The target is the bacterial tRNA threonylcarbamoyladenosine biosynthesis protein TsaE.

Target sequence: MTDYPLPVNGGLVFYTSGPSETMELGQRLGEGLDAGDVVALTGELGTGKTCFAKGVALGLGLPPSSVITSPSFSLVNEYEGGRATLYHMDVYRLESLADFVSAGLEEYFYAGGVVLMEWADKWPEILPAGSIRVHFNWEGESERGHILKLQFSGLGSSSFIRHREV

Starting minibinder: GVKVYRYPGLNVWIFYEKEEKVVFVGVPADQEVSKEQIEKIADLQDKLNSMSDEELEKFMEELEKLNQ

In silico complex, binder last:
């Protein structure tokens, strides 16, 4: 039996109507991640990136009691207990690429865990080849609430669906 | 694992994880989508989320026939 192939040209877009849908989508991605994967989150402040990050943590198998918060001052928070260590990185407050390098942050890409990087569009050139990118936009209001557009790229042939049944 | 189906009425893909009974509606990123279509996608998402497990399974079985 062969799996139905995902369309690989241009990536995939999902629309969500609230935090629980955004978190659940993150959980689906997290279930497909392995050690060494890098997920780059981009988009305006307040578009649900931390909510998505909580989902990714659940998908990696971190305990629901884990407190996933943006690491804006610490730059990186580490979470153990799942299938891989989660390195949640936020570069919002960094002013230069030189600061990023001198802080040693590139080392996390190769530390054997999963890196989830917020504000990754500041220096996209430092992202490893094969990084997964998720871009967040507000699309408007509906009777159901705020509609977010999440555009996924860099998924590869099996990143999002690595747990396919055979 | 996640199975993917085409939904021909809206030119969207349905992503279905049977064990968790979770479904998402997605589109290729190179597809232009109007605000009217976004609302229809959201309506489809809500309809699917409101189904019982048995209703969803039956819906997905019928969709699979259309995909053949």
């Amino acid at each position: 039996m062969t799996d139905y192939p995902l369309p690989v040209n241009g990536g995939l877009v999902f629309y969500t109507s609230g935090p629980s849908e955004t978190m659940e989508l993150g959980q689906r991605l997290g279930e497909g991640l392995d050690a060494g994967d890098v997920v780059a989150l981009t988009g305006e402040l307040g578009t649900g990136k931390t909510c998505f990050a909580k989902g990714v943590a659940l998908g990696l198998g971190l305990p629901p009691s884990s407190v996933i918060t943006s690491p804006s001052f610490s730059l990186v928070n580490e979470y153990e207990g799942g299938r891989a260590t989660l390195y949640h990185m936020d570069v919002y407050r960094l002013e230069s690429l030189a600061d990023f390098v001198s802080a040693g942050l590139e080392e996390y890409f190769y530390a054997g865990g999963v890196v989830l990087m917020e504000w990754a569009d500041k220096w996209p050139e430092i992202l490893p080849a094969g990084s997964i990118r998720v871009h967040f936009n507000w699309e408007g209001e509906s009777e159901r609430g705020h509609i977010l557009k999440l555009q996924f790229s860099g998924l590869g042939s099996s990143s999002f669906i690595r747990h396919r049944e055979v | 694992g996640v199975k993917v189906y085409r939904y021909p009425g809206l030119n969207v893909w349905i992503f279905y994880e049977k064990e968790e009974k979770v479904v998402f509606v997605g589109v290729p990123a190179d597809q232009e989508v109007s605000k009217e279509q976004i609302e229809k996608i959201a309506d489809l998402q809500d309809k699917l989320n409101s189904m019982s497990d048995e209703e969803l399974e039956k819906f997905m079985e019928e969709l699979e026939k259309l995909n053949q």

All structures and binding effects here are computed, and none has been measured.

## Step 1: Position 26

Binder G26, in strand 3, grazes target V13 and F14. What does G to A at position 26 do?

Prediction: Binding is essentially unchanged. The added methyl rests against target F14, but the starting design remains the incumbent.

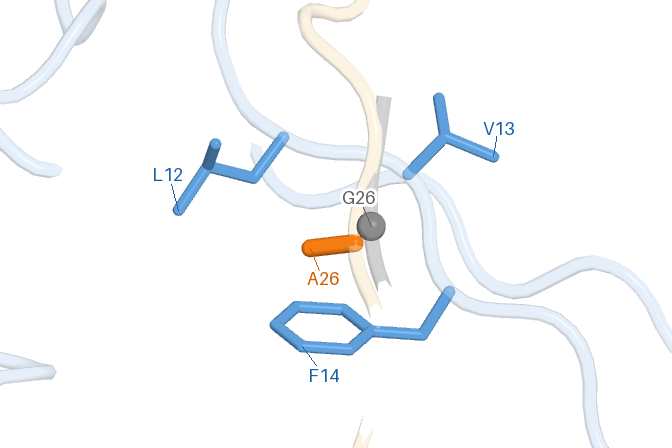
G to A at position 26 beside target L12, V13 and F14, with the old side chain gray, the new one orange and target residues blue. Each close-up shows one of several predicted models, with close polar atoms joined by dashes; the text counts only contacts that most of the models share.

## Step 2: Positions 6 and 38

Binder R6 lies against target Y4, and I38, in helix 1, against target Y15, E139 and I147. What about R to L at position 6 with I to L at position 38?

Prediction: The pair is expected to reduce affinity and is dropped. L38 keeps the same partners while L6 has no stable one, so the lost Y4 contact may be responsible.

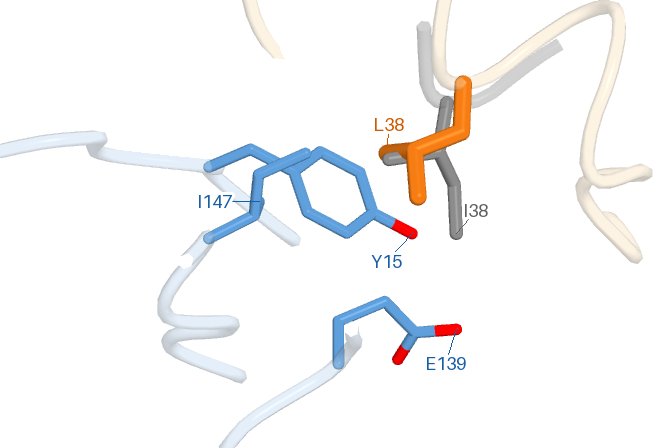
I to L at position 38, with target Y15, E139 and I147.

## Step 3: Positions 8, 20, 22 and 28

Binder E20 sits near the like-charged target E31, V22 touches target E24 and R28, P28 brushes target G11 and L12, and P8 has no stable contact. What follows from P to E at position 8, E to Y at 20, V to T at 22 and P to A at 28?

Prediction: The predicted effect is positive, and this becomes the incumbent. Y20 lies against target R28 and E31, and T22 adds a hydrogen bond to R28, while E8 and A28 contribute little contact. Trading repulsion for packing plausibly helps, though no edit is isolated.

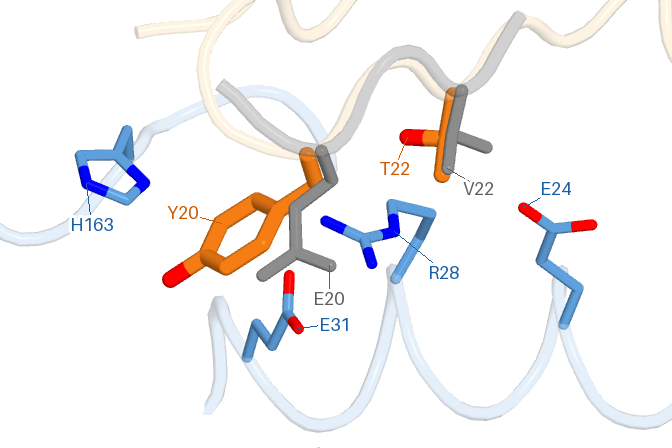
E to Y at position 20 and V to T at 22, with target E24, R28 and E31.

## Step 4: Positions 19 and 27

Binder V27 touches target V13 and pairs with it through the backbone, while loop residue E19 has no regular partner. How do E to K at position 19 and V to D at 27 fare?

Prediction: Predicted binding is far weaker, with no reliable bound structure, and both are rejected. Aspartate is charged and forms strands poorly, so it may disrupt the pairing.

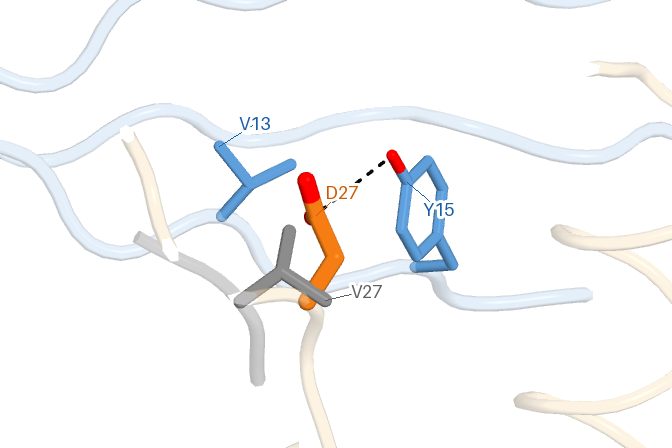
V to D at position 27, with target V13 and Y15.

## Step 5: Positions 2 and 19

Binder V2, in strand 1, touches target I161, and E19 remains unengaged. Do V to I at position 2 and E to D at 19 matter?

Prediction: Expected affinity holds steady, and the incumbent stays. I2 meets target R28 instead, and D19 finds no lasting partner.

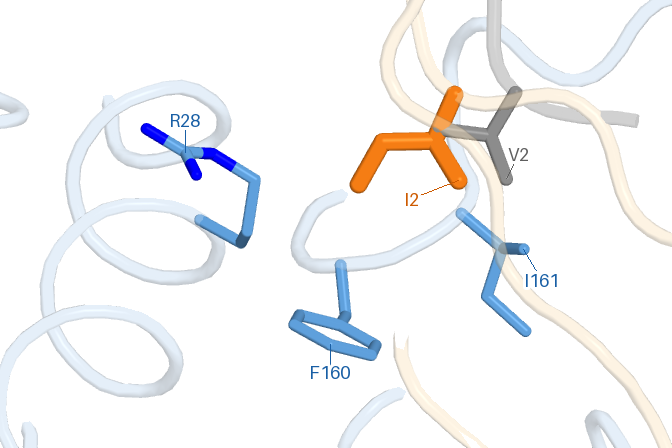
V to I at position 2, with target R28, F160 and I161.

## Step 6: Position 38

Binder I38 nestles against target Y15, E139 and I147. What happens with I to Y at position 38?

Prediction: This edit is expected to reduce affinity sharply and is discarded. Y38 keeps Y15 and I147 but loses E139, and binder F15 loses target L6 and I161. The ring is probably too bulky here.

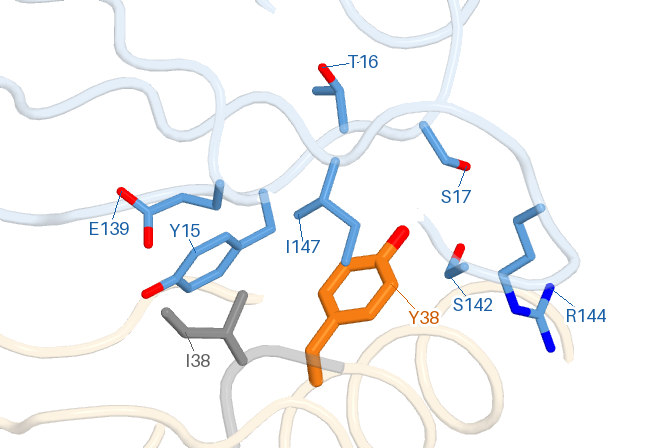
I to Y at position 38, with target Y15, E139, R144 and I147.

## Step 7: Position 1

Binder G1 only skims target H163. What comes of G to L at position 1?

Prediction: The predicted effect is neutral, so the edit is not kept. L1 makes no lasting contact, perhaps because the chain end is mobile.

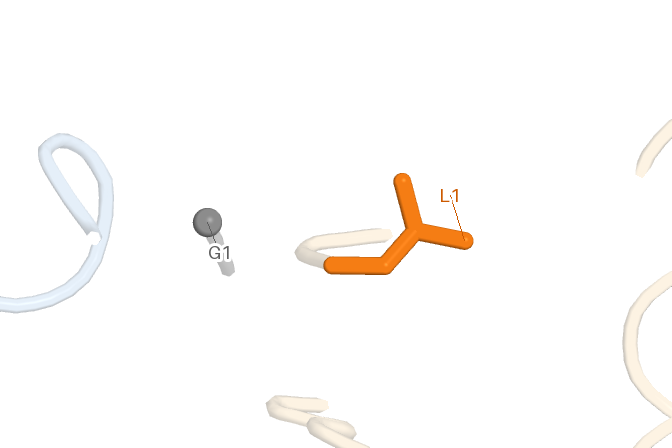
G to L at position 1, with the old binder laid onto the new pose and no target residue close enough to draw.

## Step 8: Positions 13, 15, 22 and 38

In strand 2, binder W13 touches target P7, and F15 covers target L6, L12, F14 and I161. Binder T22 contacts target E24 and R28, and I38 holds its usual site. What about W to L at position 13, F to M at 15, T to W at 22 and I to S at 38?

Prediction: Binding comes out about level, leaving the incumbent in place. L13 meets target L12, M15 reaches F14, R28 and F160, and W22 spreads over S20, E21 and E24. S38 keeps only Y15. Gains may offset losses, but isoleucine is evidently not essential at 38.

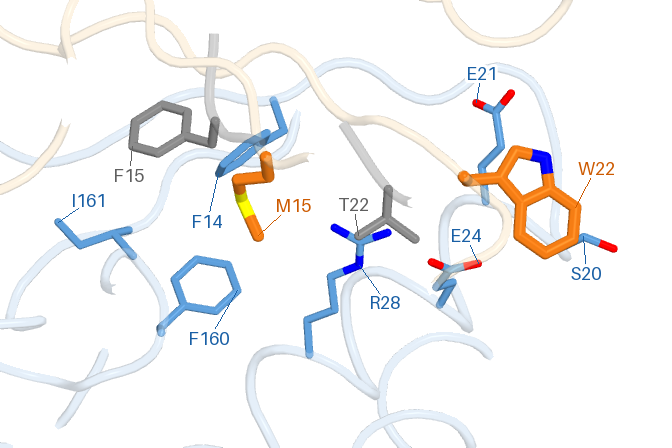
F to M at position 15 and T to W at 22, with target F14, S20, E21, E24, R28 and F160.

## Step 9: Positions 2, 19, 24 and 28

Binder F24, in strand 3, lies across target F14, E24, L25 and R28. Binder V2 touches target I161, A28 grazes target G11, and E19 is free. How do V to I at position 2, E to D at 19, F to Y at 24 and A to P at 28 combine?

Prediction: The predicted effect is strongly negative, and the set is dropped. Y24 loses target E24 and L25, D19 nears the like-charged E165, I2 adds H163, and P28 meets P7. The first two edits were neutral in step 5 and P28 was in the starting design, so a poorly fitting tyrosine hydroxyl is the likeliest cause.

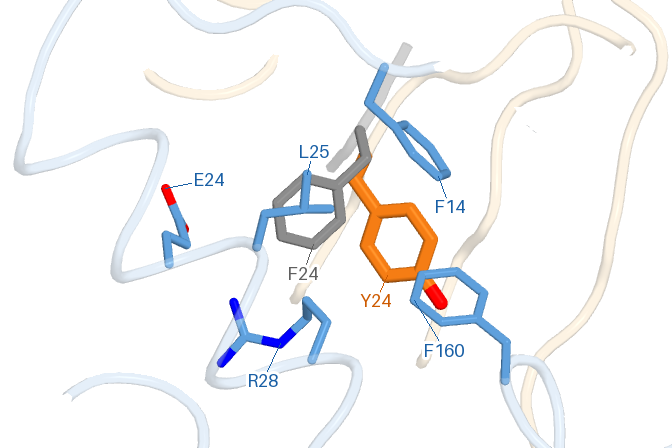
F to Y at position 24, with target F14, E24, L25 and R28.

## Step 10: Positions 17 and 29

Binder E17 brushes target R28. Binder A29, just past strand 3, forms a backbone hydrogen bond with target G11 and touches Q151. What do E to Q at position 17 and A to D at 29 do?

Prediction: Much weaker binding is predicted, so neither is kept. Q17 stays peripheral, while D29 retains the backbone bond but loses Q151. This spot may favor a small, uncharged residue.

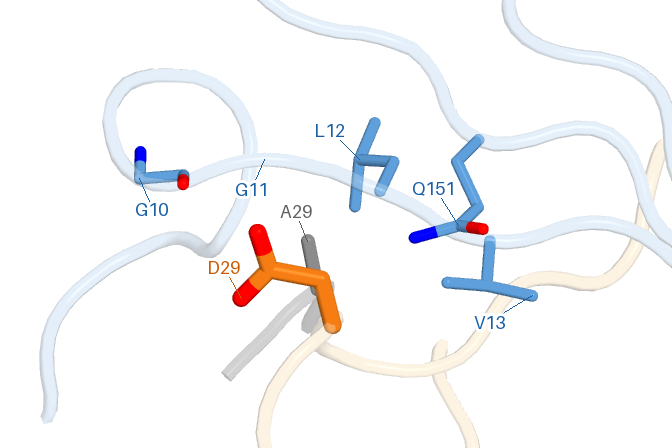
A to D at position 29, with target G11, L12, V13 and Q151.

## Step 11: Positions 15 and 49

Binder F15 sits among target L6, L12, F14 and I161, and N49, in helix 1, hydrogen-bonds to target E21. What follows from F to Y at position 15 and N to E at 49?

Prediction: Expected affinity falls steeply, no dependable complex emerges, and the incumbent stands. Either edit could be responsible, since one brings a hydroxyl to a greasy patch and the other puts acid beside acid.

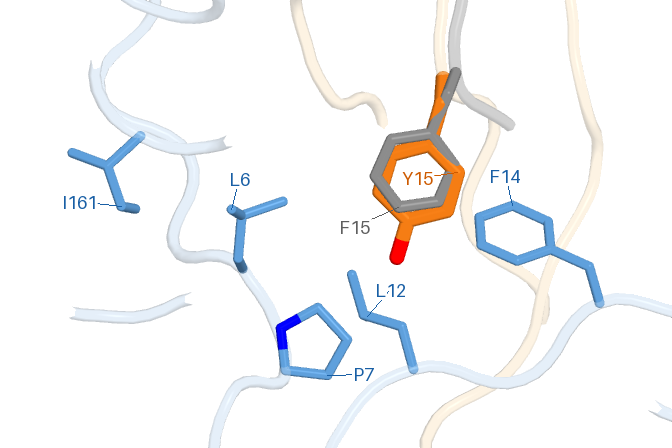
F to Y at position 15, with target L6, L12, F14 and I161.

## Step 12: Position 24

Binder F24 contacts target F14, E24, L25 and R28. What about F to S at position 24?

Prediction: Predicted binding barely moves, and the edit is not adopted. S24 keeps F14 and hydrogen-bonds to R28, while binder W13 gains a bond to the backbone of target P5. These may compensate for the missing ring.

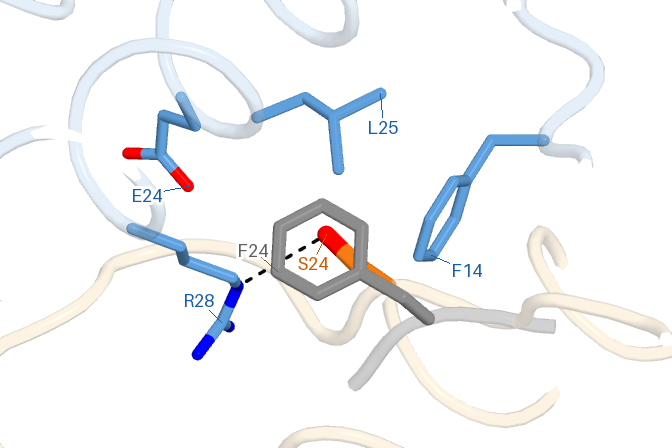
F to S at position 24, with target F14, E24, L25 and R28.

## Step 13: Position 23

Binder V23, in the loop before strand 3, has no stable target contact. Does V to N at position 23 change anything?

Prediction: The edit is expected to enhance affinity and joins the incumbent. N23 only grazes target R28, but binder T22 now bonds to R28 through the backbone, and W13 gains target L6 and L12. The benefit may be indirect, through loop shape.

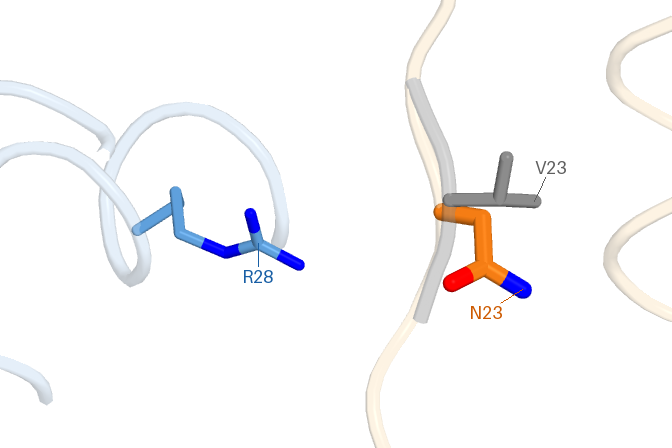
V to N at position 23, with target R28.

## Step 14: Positions 3 and 26

Binder K3, in strand 1, has no regular partner, and G26 skims target L12, V13 and F14. How do K to G at position 3 and G to A at 26 fare?

Prediction: Predicted binding is stronger, and both are carried forward. A26 settles on target L12 and F14. G3 makes no stable contact, but binder W13 and F15 gain target Y4, and K21 gains target E24. Alanine alone was neutral in step 1, so the gain may depend on G3 or the intervening edits.

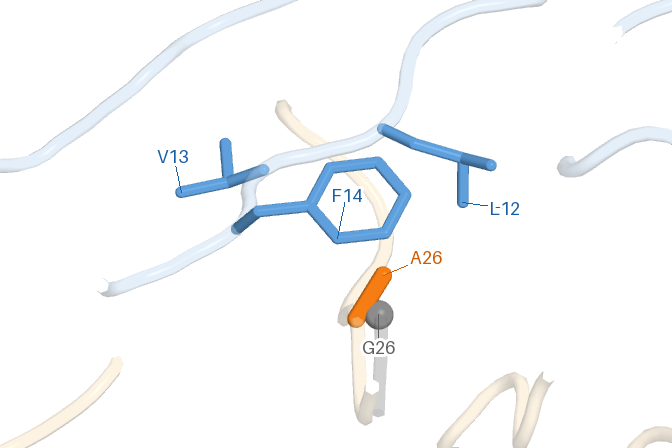
G to A at position 26, with target L12, V13 and F14.

## Step 15: Positions 15, 16, 41 and 45

Binder F15 touches target Y4, L12, F14 and F160, and Y16 grazes target R28. In helix 1, I41 rests on target Y15, and Q45 hydrogen-bonds to target E21. What about F to E at position 15, Y to E at 16, I to P at 41 and Q to E at 45?

Prediction: A large negative effect is predicted, with no credible bound arrangement, and all are rejected. Charge in a nonpolar patch, proline in a helix and an acid facing E21 could each contribute.

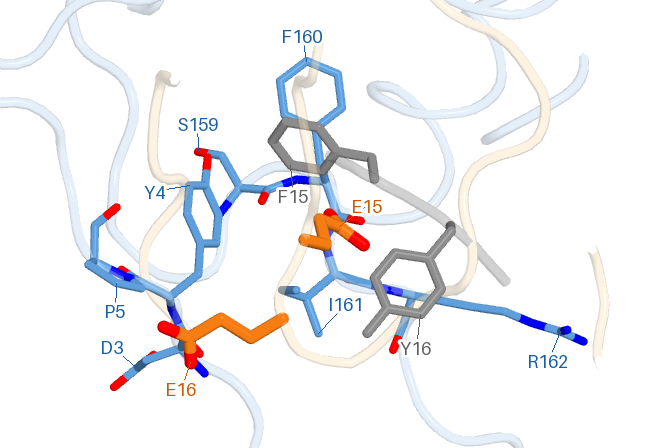
F to E at position 15 and Y to E at 16, laid onto the earlier design's pose near target Y4, P5, F160 and R162.

## Step 16: Positions 2, 4, 24 and 29

Binder V2 and V4 touch target Y4 and P5, respectively. Binder F24 contacts target F14, E24 and L25, and A29 meets target G11 and Q151. What comes of V to A at position 2, V to I at 4, F to H at 24 and A to R at 29?

Prediction: Predicted binding is weaker, and the incumbent stays. A2, I4 and H24 keep their partners, with H24 adding R28, but R29 trades Q151 for V13. Salt bridges from binder E19 to target R162 and binder K21 to target E24 disappear, which may explain the decline.

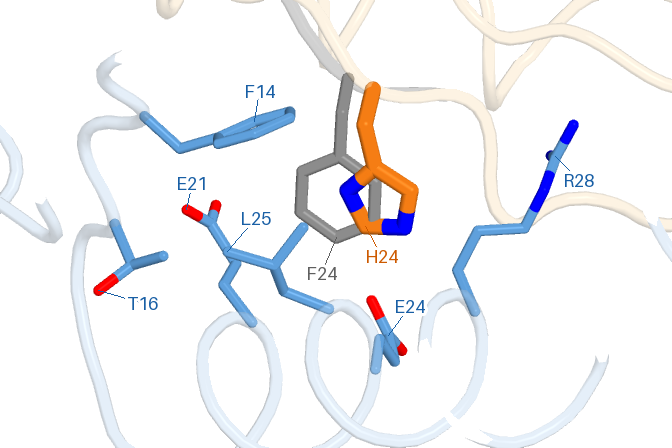
F to H at position 24, with target F14, E24, L25 and R28.

## Step 17: Positions 4, 21, 26 and 30

Binder V4 touches target P5, K21 forms a salt bridge with target E24, A26 rests on target L12 and F14, and D30 hydrogen-bonds to target N9. What do V to L at position 4, K to R at 21, A to Y at 26 and D to M at 30 do?

Prediction: The set is expected to reduce affinity greatly, yields no trustworthy bound structure and is dropped. Tyrosine may overfill the space at 26, though losing the N9 bond could also matter.

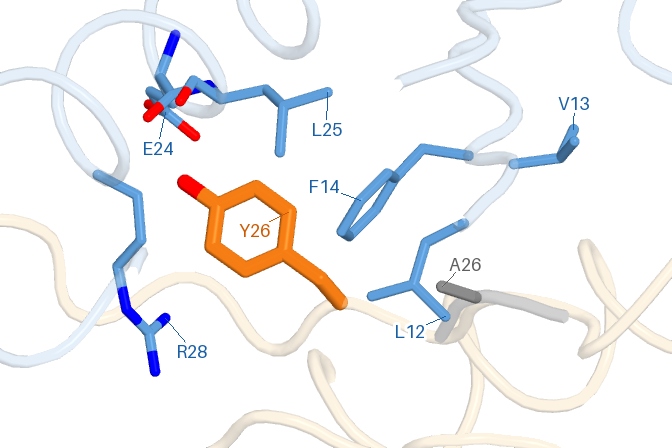
A to Y at position 26, laid onto the earlier design's pose near target L12, V13 and F14.

## What TsaE wants from a binder

The best design comes from step 14 and carries the edits of steps 3, 13 and 14. Its interface is confidently modelled, and its predicted binding is far stronger than that of the starting design.

Final minibinder: GVGVYRYEGLNVWIFYEKEYKTNFVAVAADQEVSKEQIEKIADLQDKLNSMSDEELEKFMEELEKLNQ

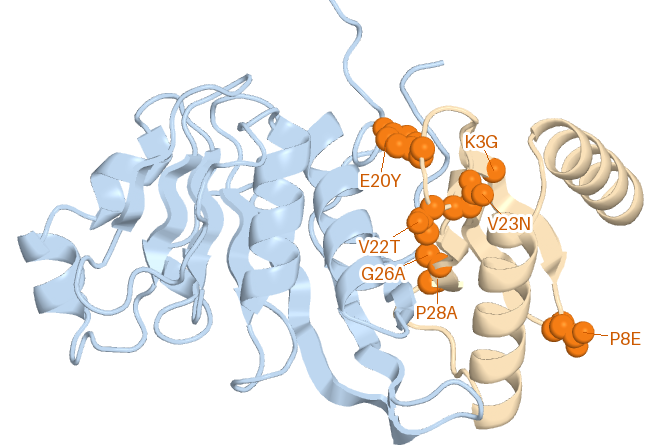
The final complex, with the target pale blue, the binder pale orange and side chains that differ from the start as orange spheres.

The predictions favor a binder strand paired with the target's backbone, V27 to V13 and A29 to G11, with small residues at 26 and 29. Alongside it, binder W13 and F15 supply nonpolar bulk over target Y4, P7, L12, F14 and F160. Binder F24 covers target F14 and L25, although serine is tolerated there.

Near the target's charged helix, the favored loop places Y20 against target R28 and E31, and K21 and T22 against target E24, followed by N23. On the binder's helix, I38 and I41 cover target Y15, D43 and D46 pair with target R144, and Q45 bonds to target E21.

The clearest thing to avoid is tyrosine at binder position 38. With less certainty, because these edits came in groups, the predictions also disfavor tyrosine at 15, 24 or 26, charge at 15, 27 or 29, proline at 41, and further acids facing target E21.